# Nanobody mutations against a gp53-like domain-containing protein

The target is a gp53-like domain-containing protein from Enterobacteriaceae.

Target sequence: MSAFASGSGYQKLPGGYILQWGSANAGNSASTGISNTFPIPFPSGIIIITTGQIDPSYTSAQQPAAVGISSPTLTGFIAKSAAANTDAFNYLAIGY

Starting nanobody, numbered sequentially like the target: EVQLVESGGGLVQAGGSLRLSCVASGITFEENIMAWYRQPPGNERDWVATIFDDTLRYADSVKGRFTVSRDNAKNTLYLQMNSLEPEDTATYYCWDVDDDIWGQGTLVTVSS

Predicted starting complex, target first:
């Protein structure tokens, strides 16, 4: 089975694990967060979700705000940023 | 219209065996991730088994007793359940994970 080769997708791994990635949005610091959906559901469980910031304005004086993941389910997760505005980020998830 | 239809459930005595079938129509699931879940009376759905490509995974509670397989020519997913115990009583559902489609379920009752 082929993985999708776009900005989001998934890939089957040996041993019944699934690697998923994509772009996501985090709600601002005053919000309850934004729901994001994996390309496909995980069949039975999630091991880890990790994030990477998309911020082309990185400087030593202006760093990206932290993004928190909450409420993970087999279909997705809620994300919230410490920033005053909504914040885009990339994620990588591994599960089964 | 895409549908998954389970069958093969019924009443069986402890120690017995059943084979469940899940027939897909409207899609070909050959390369899809497929799973079996079960819902015991009054409880949430629990994962039972997953199959994709040649990889098989099983919940610890059924490992060694249940076997998942598929026949792509018949577009059918199977669950062979051996050495059944009363704790295996549940409605069993098949799930096409890639398409996020569930069947309607088939009831399995294991009597002591």
């Amino acid at each position: 089975m082929s993985a999708f080769a776009s900005g989001s997708g998934y890939q089957k791994l040996p041993g019944g694990y699934i690697l998923q990635w994509g772009s996501a949005n985090a709600g601002n610091s005053a919000s309850t967060g934004i729901s994001n959906t994996f390309p496909i559901p995980f069949p039975s469980g999630i091991i880890i979700i990790t994030t990477g910031q998309i911020d082309p304005s990185y400087t030593s004086a202006q760093q990206p705000a932290a993004v928190g993941i909450s409420s993970p389910t087999l279909t997705g997760f809620i994300a919230k940023s410490a920033a005053a505005n909504t914040d885009a980020f990339n994620y990588l998830a591994i599960g089964y | 219209e895409v549908q998954l239809v389970e069958s093969g459930g019924g009443l069986v005595q402890a120690g017995g065996s059943l084979r469940l079938s899940c027939v897909a129509s409207g899609i070909t699931f050959e390369e899809n991730i497929m799973a079996w879940y079960r819902q015991p009376p009054g409880n949430e759905r629990d994962w039972v088994a997953t199959i994709f490509d040649d990889t098989l995974r099983y919940a610890d509670s059924v490992k060694g007793r249940f076997t998942v397989s598929r026949d792509n020519a018949k577009n059918t997913l199977y669950l062979q359940m051996n050495s059944l115990e009363p704790e295996d009583t549940a409605t069993y559902y098949c799930w096409d994970v890639d398409d996020d489609i569930w069947g309607q379920g088939t009831l399995v009752t294991v009597s002591s």

All structures and changes in binding described here are computational predictions, and none has been checked by experiment.

## N32E, F52W and R57Y

In the starting binder, CDR1 residue Asn32 grazes target Lys12. In CDR2, Phe52 rests against target Lys12, Gly16 and Ile18, while Arg57 hydrogen-bonds to the target's Gly15 backbone and contacts its Gly16 and Tyr96.

The mutant is predicted to bind much more weakly and is dropped. It has no reliable pose. Crowding by tryptophan or loss of the arginine hydrogen bond could contribute, but the mutations cannot be separated.

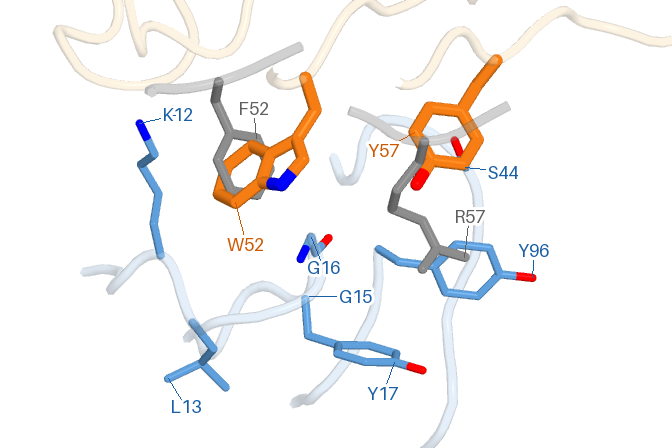
F52W and R57Y near target Lys12, Gly15, Gly16 and Tyr96, with old side chains gray, new ones orange and target residues blue. The close-ups each come from a single predicted structure, whose polar contacts are dashed; some don't hold up in repeat predictions, and the text doesn't count them.

## D53Q

Binder Asp53, in CDR2, has no lasting contact with the target.

Glutamine here is predicted to impair binding, so aspartate stays. The mutant's placement is uncertain, and the starting contacts do not explain the loss. One possibility is that a negative charge is useful near the positive target Lys12.

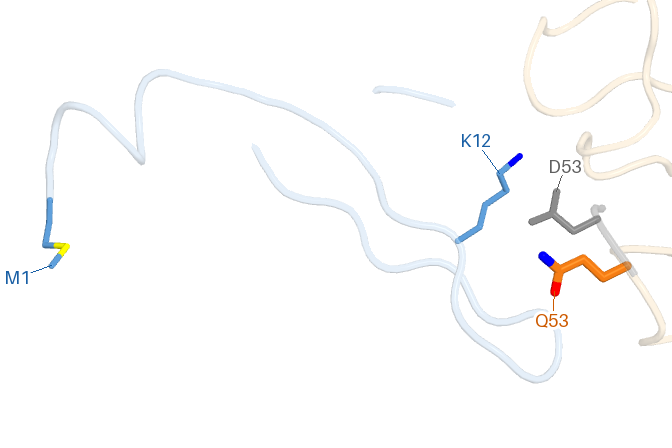
D53Q with target Met1 and Lys12.

## N32L, I33K and R57I

Binder Asn32 only brushes target Lys12, but its CDR1 neighbor Ile33 lies against target Lys12, Ile18 and Pro43. Binder Arg57 reaches target Gly15, Gly16 and Tyr96.

This combination is expected to reduce affinity sharply and is set aside. No dependable complex emerges. Lysine at 33 would bring a positive charge to a largely nonpolar patch beside another lysine, and isoleucine cannot replace arginine's side-chain hydrogen bond. Either might matter.

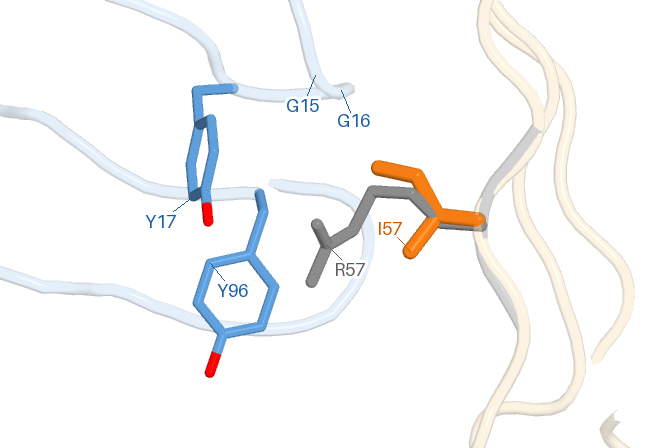
R57I laid onto the earlier design's pose, with target Gly15, Gly16, Tyr17 and Tyr96.

## F52Y, D98E and D100H

Binder Phe52 covers target Lys12, Gly16 and Ile18. In CDR3, Asp98 hydrogen-bonds to target Tyr10, and Asp100 sits against target Pro41.

Together the mutations are predicted to be harmful, leaving the starting sequence as the best design so far. The binding mode is unresolved. Each replacement is larger than the original, so a poorer fit is plausible, though no single position can be blamed.

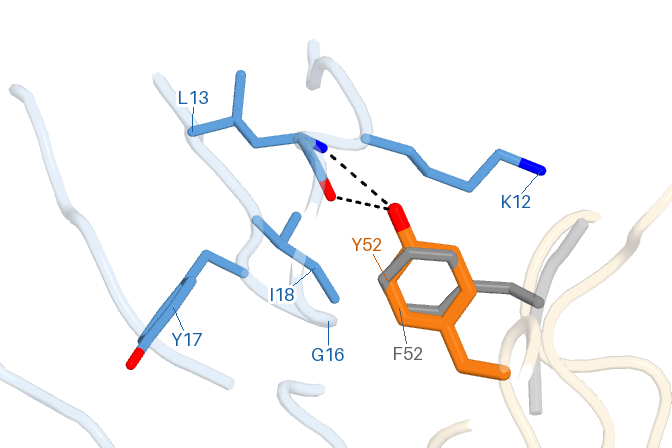
F52Y beside target Lys12, Gly16 and Ile18.

## E31D, F52V and D100N

Binder Glu31, in CDR1, makes a backbone hydrogen bond with target Lys12. Binder Phe52 contacts target Lys12, Gly16 and Ile18, and binder Asp100 contacts target Pro41.

The mutant is predicted to bind far more tightly and becomes the best design so far. Asp31 keeps the backbone bond, and Asn100 stays on Pro41. Val52 gives up Ile18 but retains Lys12 and Gly16, while binder Asp53 now lies against Lys12 and forms a salt bridge. Removing the aromatic ring may make room for this charge pair, although the gain belongs to the three mutations as a group.

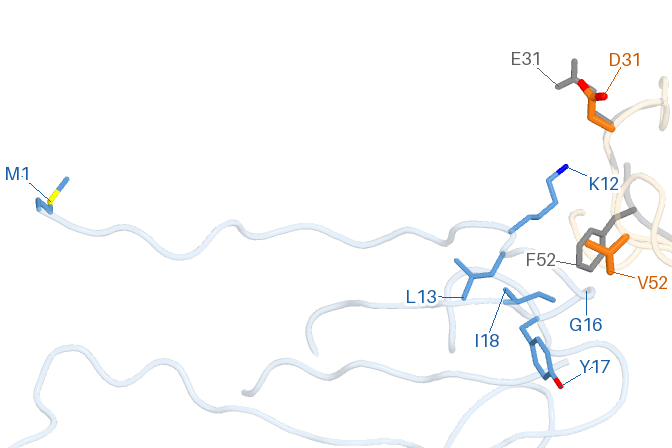
F52V and E31D around target Lys12, Gly16 and Ile18.

## D99N

Binder Asp99 lies in CDR3 and makes no persistent target contact.

Swapping it for asparagine is predicted to be harmless but offers no advantage, so Asp99 remains. Asn99 also stays clear of the target, which probably explains why the charge matters little here.

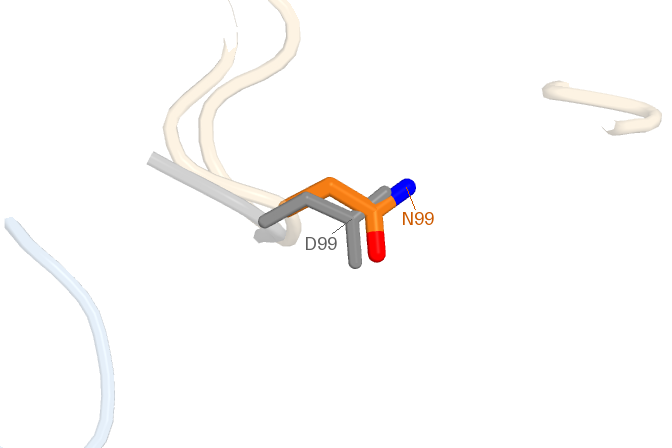
D99N, with no target residue close enough to draw.

## D31Q, W95Y and N100V

Binder Asp31 holds target Lys12 through a backbone hydrogen bond. In CDR3, Trp95 spans target Pro41 and Pro43, and Asn100 touches Pro41.

These mutations are predicted to impair binding and are not kept. Gln31 preserves the backbone bond, but Tyr95 reaches only Pro41, and Val100 hardly meets it. Binder Ile33 loses Pro43, binder Val97 trades Pro41 for target Ile40, and binder Asp98 gains packing against target Tyr10. Thinner coverage of the two prolines, whose rings suit broad nonpolar partners, is a likely cost.

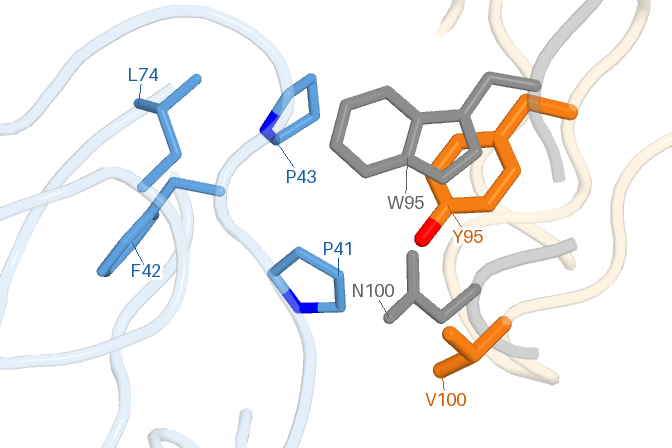
W95Y and N100V near target Pro41, Phe42 and Pro43.

## D31K, W95Y and D98F

Binder Asp31 has its backbone bond with target Lys12, binder Trp95 covers target Pro41 and Pro43, and binder Asp98 hydrogen-bonds to target Tyr10.

Affinity is expected to fall steeply, and the mutant is discarded without a trustworthy pose. Besides shrinking the ring at 95, it removes a hydrogen-bonding side chain at 98 and reverses a charge near Lys12. Any of these could contribute.

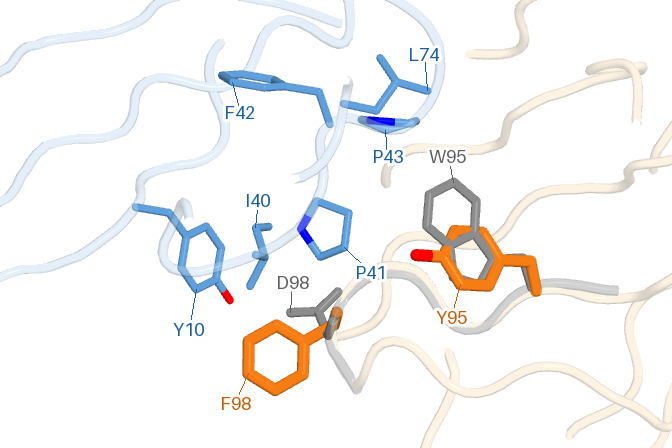
D98F and W95Y with target Tyr10, Pro41 and Pro43.

## R57M

In the best design so far, binder Arg57 lies against target Tyr96.

This single mutation is predicted to be very harmful, so arginine is retained. The mutant cannot be placed with confidence. Methionine is long and flexible but lacks the charged guanidinium group, which can stack on aromatic rings and donate hydrogen bonds. That group, more than length alone, appears to be what the site needs.

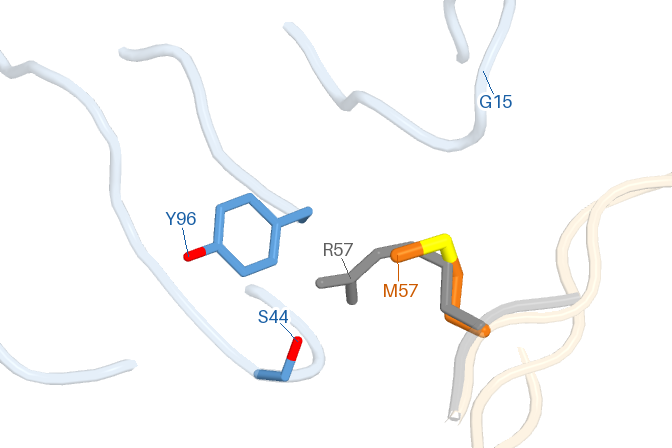
R57M laid onto the earlier design's pose, near target Gly15, Ser44 and Tyr96.

## T55E, R57V and N100S

Binder Thr55, in CDR2, sits on the target's Gly15 and Gly16. Binder Arg57 contacts target Tyr96, and binder Asn100 contacts target Pro41.

The mutant is predicted to bind much more weakly and is rejected. Its pose is again uncertain. Losing Arg57 may be enough, given the methionine result, so little can be concluded about Glu55 or Ser100.

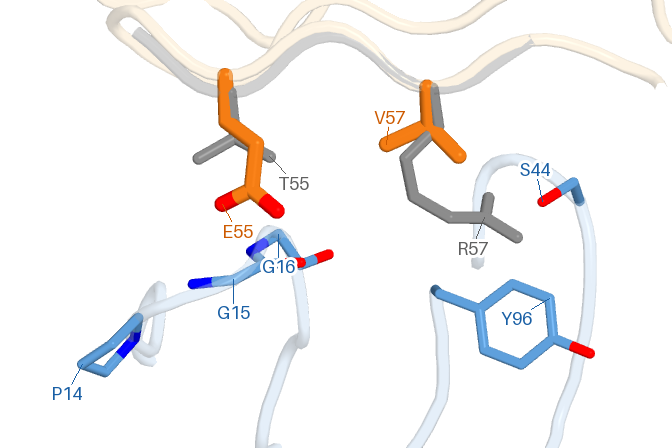
R57V and T55E laid onto the earlier design's pose, near target Gly15, Gly16 and Tyr96.

## V52Y

Binder Val52 nestles against target Lys12 and Gly16, next to the salt bridge between binder Asp53 and Lys12.

Tyrosine is expected to reduce affinity greatly, and valine stays. Tyr52 keeps both contacts, touches target Leu13 and hydrogen-bonds to its backbone. However, Asp53 loses both its packing and its salt bridge with Lys12, which pairs with binder Asp98 instead. The ring seems to disrupt a favorable arrangement around the lysine, and the added contacts evidently do not compensate.

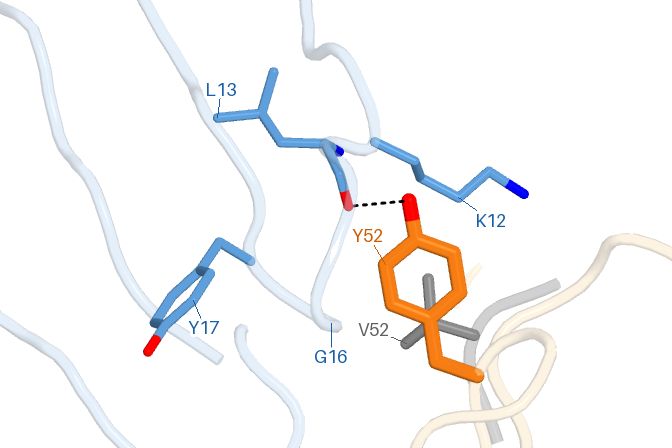
V52Y among target Lys12, Leu13, Gly16 and Tyr17.

## T28D

Binder Thr28, in CDR1, has no regular partner on the target.

The mutation is predicted to leave binding essentially unchanged and is not adopted. Asp28 finds no partner either, suggesting that an added negative charge does little away from the interface.

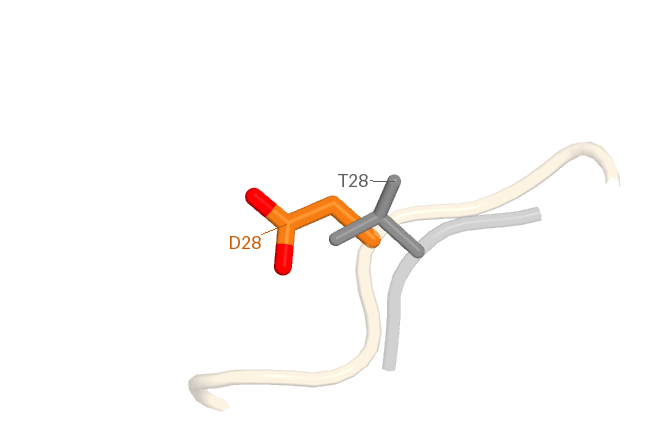
T28D, with no target residue near enough to show.

## I33V, V52S and D53R

Binder Ile33 contacts target Lys12, Ile18 and Pro43. Binder Val52 meets target Lys12 and Gly16, and binder Asp53 forms the salt bridge with Lys12.

The set is predicted to impair binding severely and is abandoned. Val33 no longer reaches Ile18, Ser52 only skims Gly16, and Arg53 makes no stable contact. Binder Thr55 also loses Gly16, and binder Asp98 loses its hydrogen bond to target Tyr10. Reduced nonpolar packing and a positive charge beside Lys12 probably combine to loosen the interface.

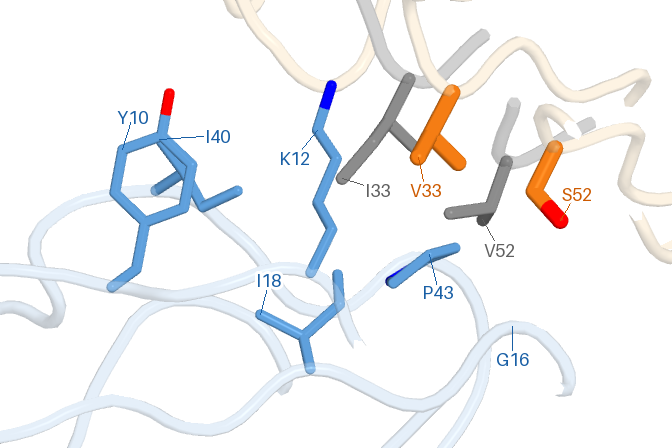
I33V and V52S near target Lys12, Gly16, Ile18 and Pro43.

## I33V, T50V and N100Y

Binder Ile33 and CDR2 residue Thr50 both touch target Pro43, with Ile33 also reaching target Lys12 and Ile18. Binder Asn100 borders target Pro41.

A large drop in affinity is expected, so none of these mutations is carried forward. No convincing pose is available to explain it. The shorter Val33 recurs from the previous mutant, but the lost hydroxyl at 50 or the bulk at 100 could also be responsible.

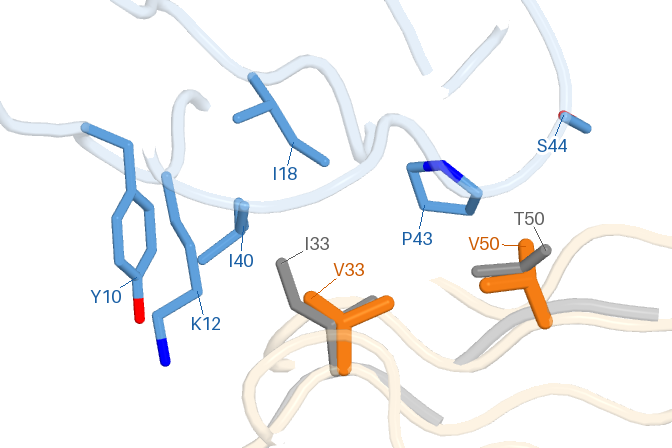
I33V and T50V laid onto the earlier design's pose, with target Lys12, Ile18, Pro43 and Ser44.

## T55V

Binder Thr55 rests on the target loop at Gly15 and Gly16.

Valine is predicted to be harmless, with no clear benefit, so threonine remains. Val55 touches the same glycines, and binder Arg57 gains packing and a hydrogen bond with target Tyr17. Since valine and threonine have similar shapes, the hydroxyl appears dispensable here.

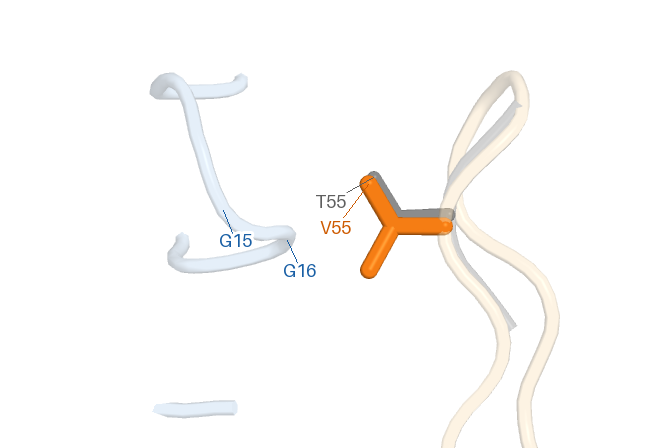
T55V against target Gly15 and Gly16.

## M34L, V52Y and T55Y

Binder Met34, in CDR1, makes no steady contact with the target. Binder Val52 touches target Lys12 and Gly16, and binder Thr55 touches target Gly15 and Gly16.

The mutant is predicted to bind more weakly than the best design so far and is not retained. Leu34 stays off the target. Tyr55 adds target Pro14 and a hydrogen bond to the Gly15 backbone, while Tyr52 again bonds to the target's Leu13 backbone. As before, Lys12 leaves binder Asp53 for binder Asp98. The penalty is smaller than for V52Y alone, so Tyr55 or Leu34 may partly offset it.

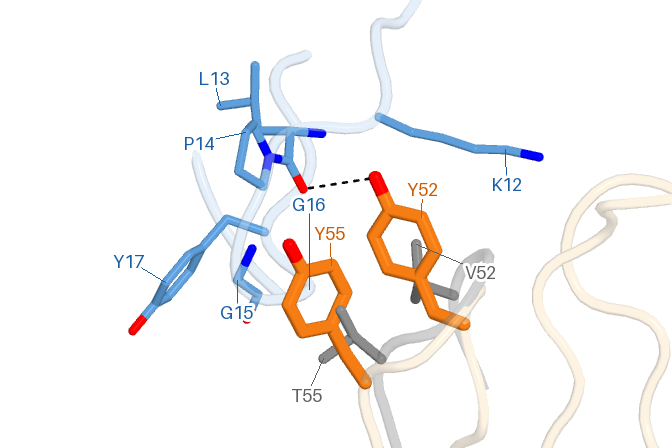
V52Y and T55Y along target Lys12, Leu13, Pro14, Gly15 and Gly16.

## F29V

Binder Phe29, in CDR1, has no consistent contact with the target.

Valine is predicted to improve binding, and the mutation is kept. Val29 does not engage the target either. Elsewhere, binder Asp98 gains packing against target Tyr10, while binder Ile33 loses target Pro43. The same shifts appeared in an earlier, weaker mutant, so they do not explain the gain. An indirect effect on the shape of CDR1 is possible.

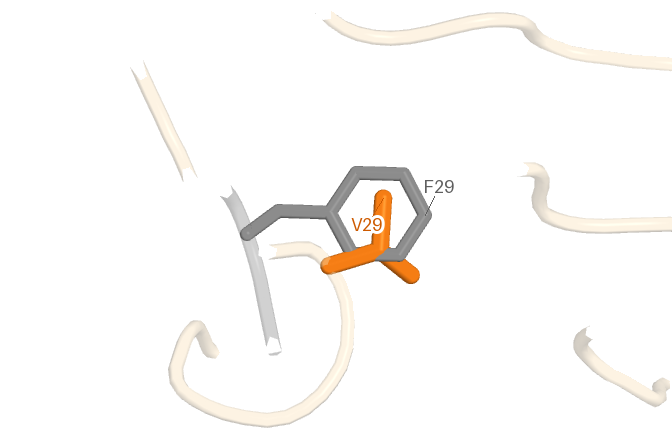
F29V with the old binder laid onto the new pose and no target residue close enough to draw.

## The final design

The best design overall carries F29V, E31D, F52V and D100N. It has a confidently modelled interface and is predicted to bind far more tightly than the starting nanobody.

Final sequence: EVQLVESGGGLVQAGGSLRLSCVASGITVEDNIMAWYRQPPGNERDWVATIVDDTLRYADSVKGRFTVSRDNAKNTLYLQMNSLEPEDTATYYCWDVDDNIWGQGTLVTVSS

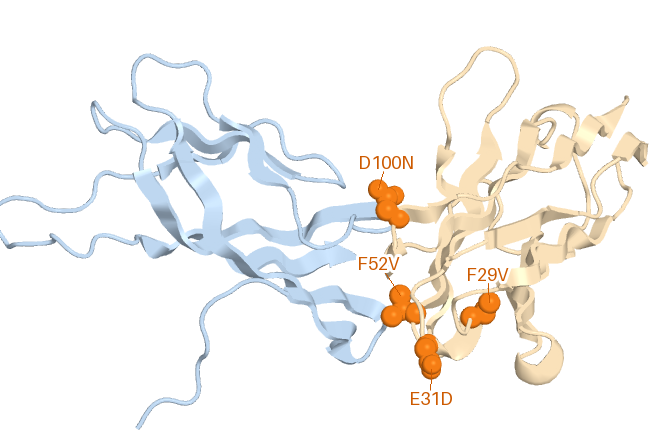
The final complex, with the target pale blue, the binder pale orange and side chains that differ from the start as orange spheres.

## What this target wants from a binder

Around target Lys12, the predictions favor an acidic partner at binder position 53, a compact nonpolar valine at 52, and isoleucine at 33 to reach target Ile18. Binder Asp31 adds a backbone hydrogen bond. Along the target's Gly15 and Gly16, they favor threonine or valine at 55 and arginine at 57, which in the final model bonds to both glycine backbones and lies against target Tyr96.

On target Pro41 and Pro43, the favored surface combines binder Trp95 and Val97, flanked by Thr50 and Asn100, while binder Asp98 hydrogen-bonds to target Tyr10. In the binder framework, Tyr37 bonds to the Pro43 backbone and Trp47 contacts target Ser44. Those two residues and Val97 were never varied, and the preferences at 31, 33, 50, 95, 98 and 100 rest only on combined mutations. Away from the interface, valine is preferred to phenylalanine at 29.

The predictions argue most clearly against replacing Arg57, removing the charge at 53 or putting tyrosine at 52. More tentatively, they disfavor positive side chains near Lys12 and smaller ones at 33 or 95. New contacts are not expected to enhance affinity if they cost the salt bridge between binder Asp53 and target Lys12.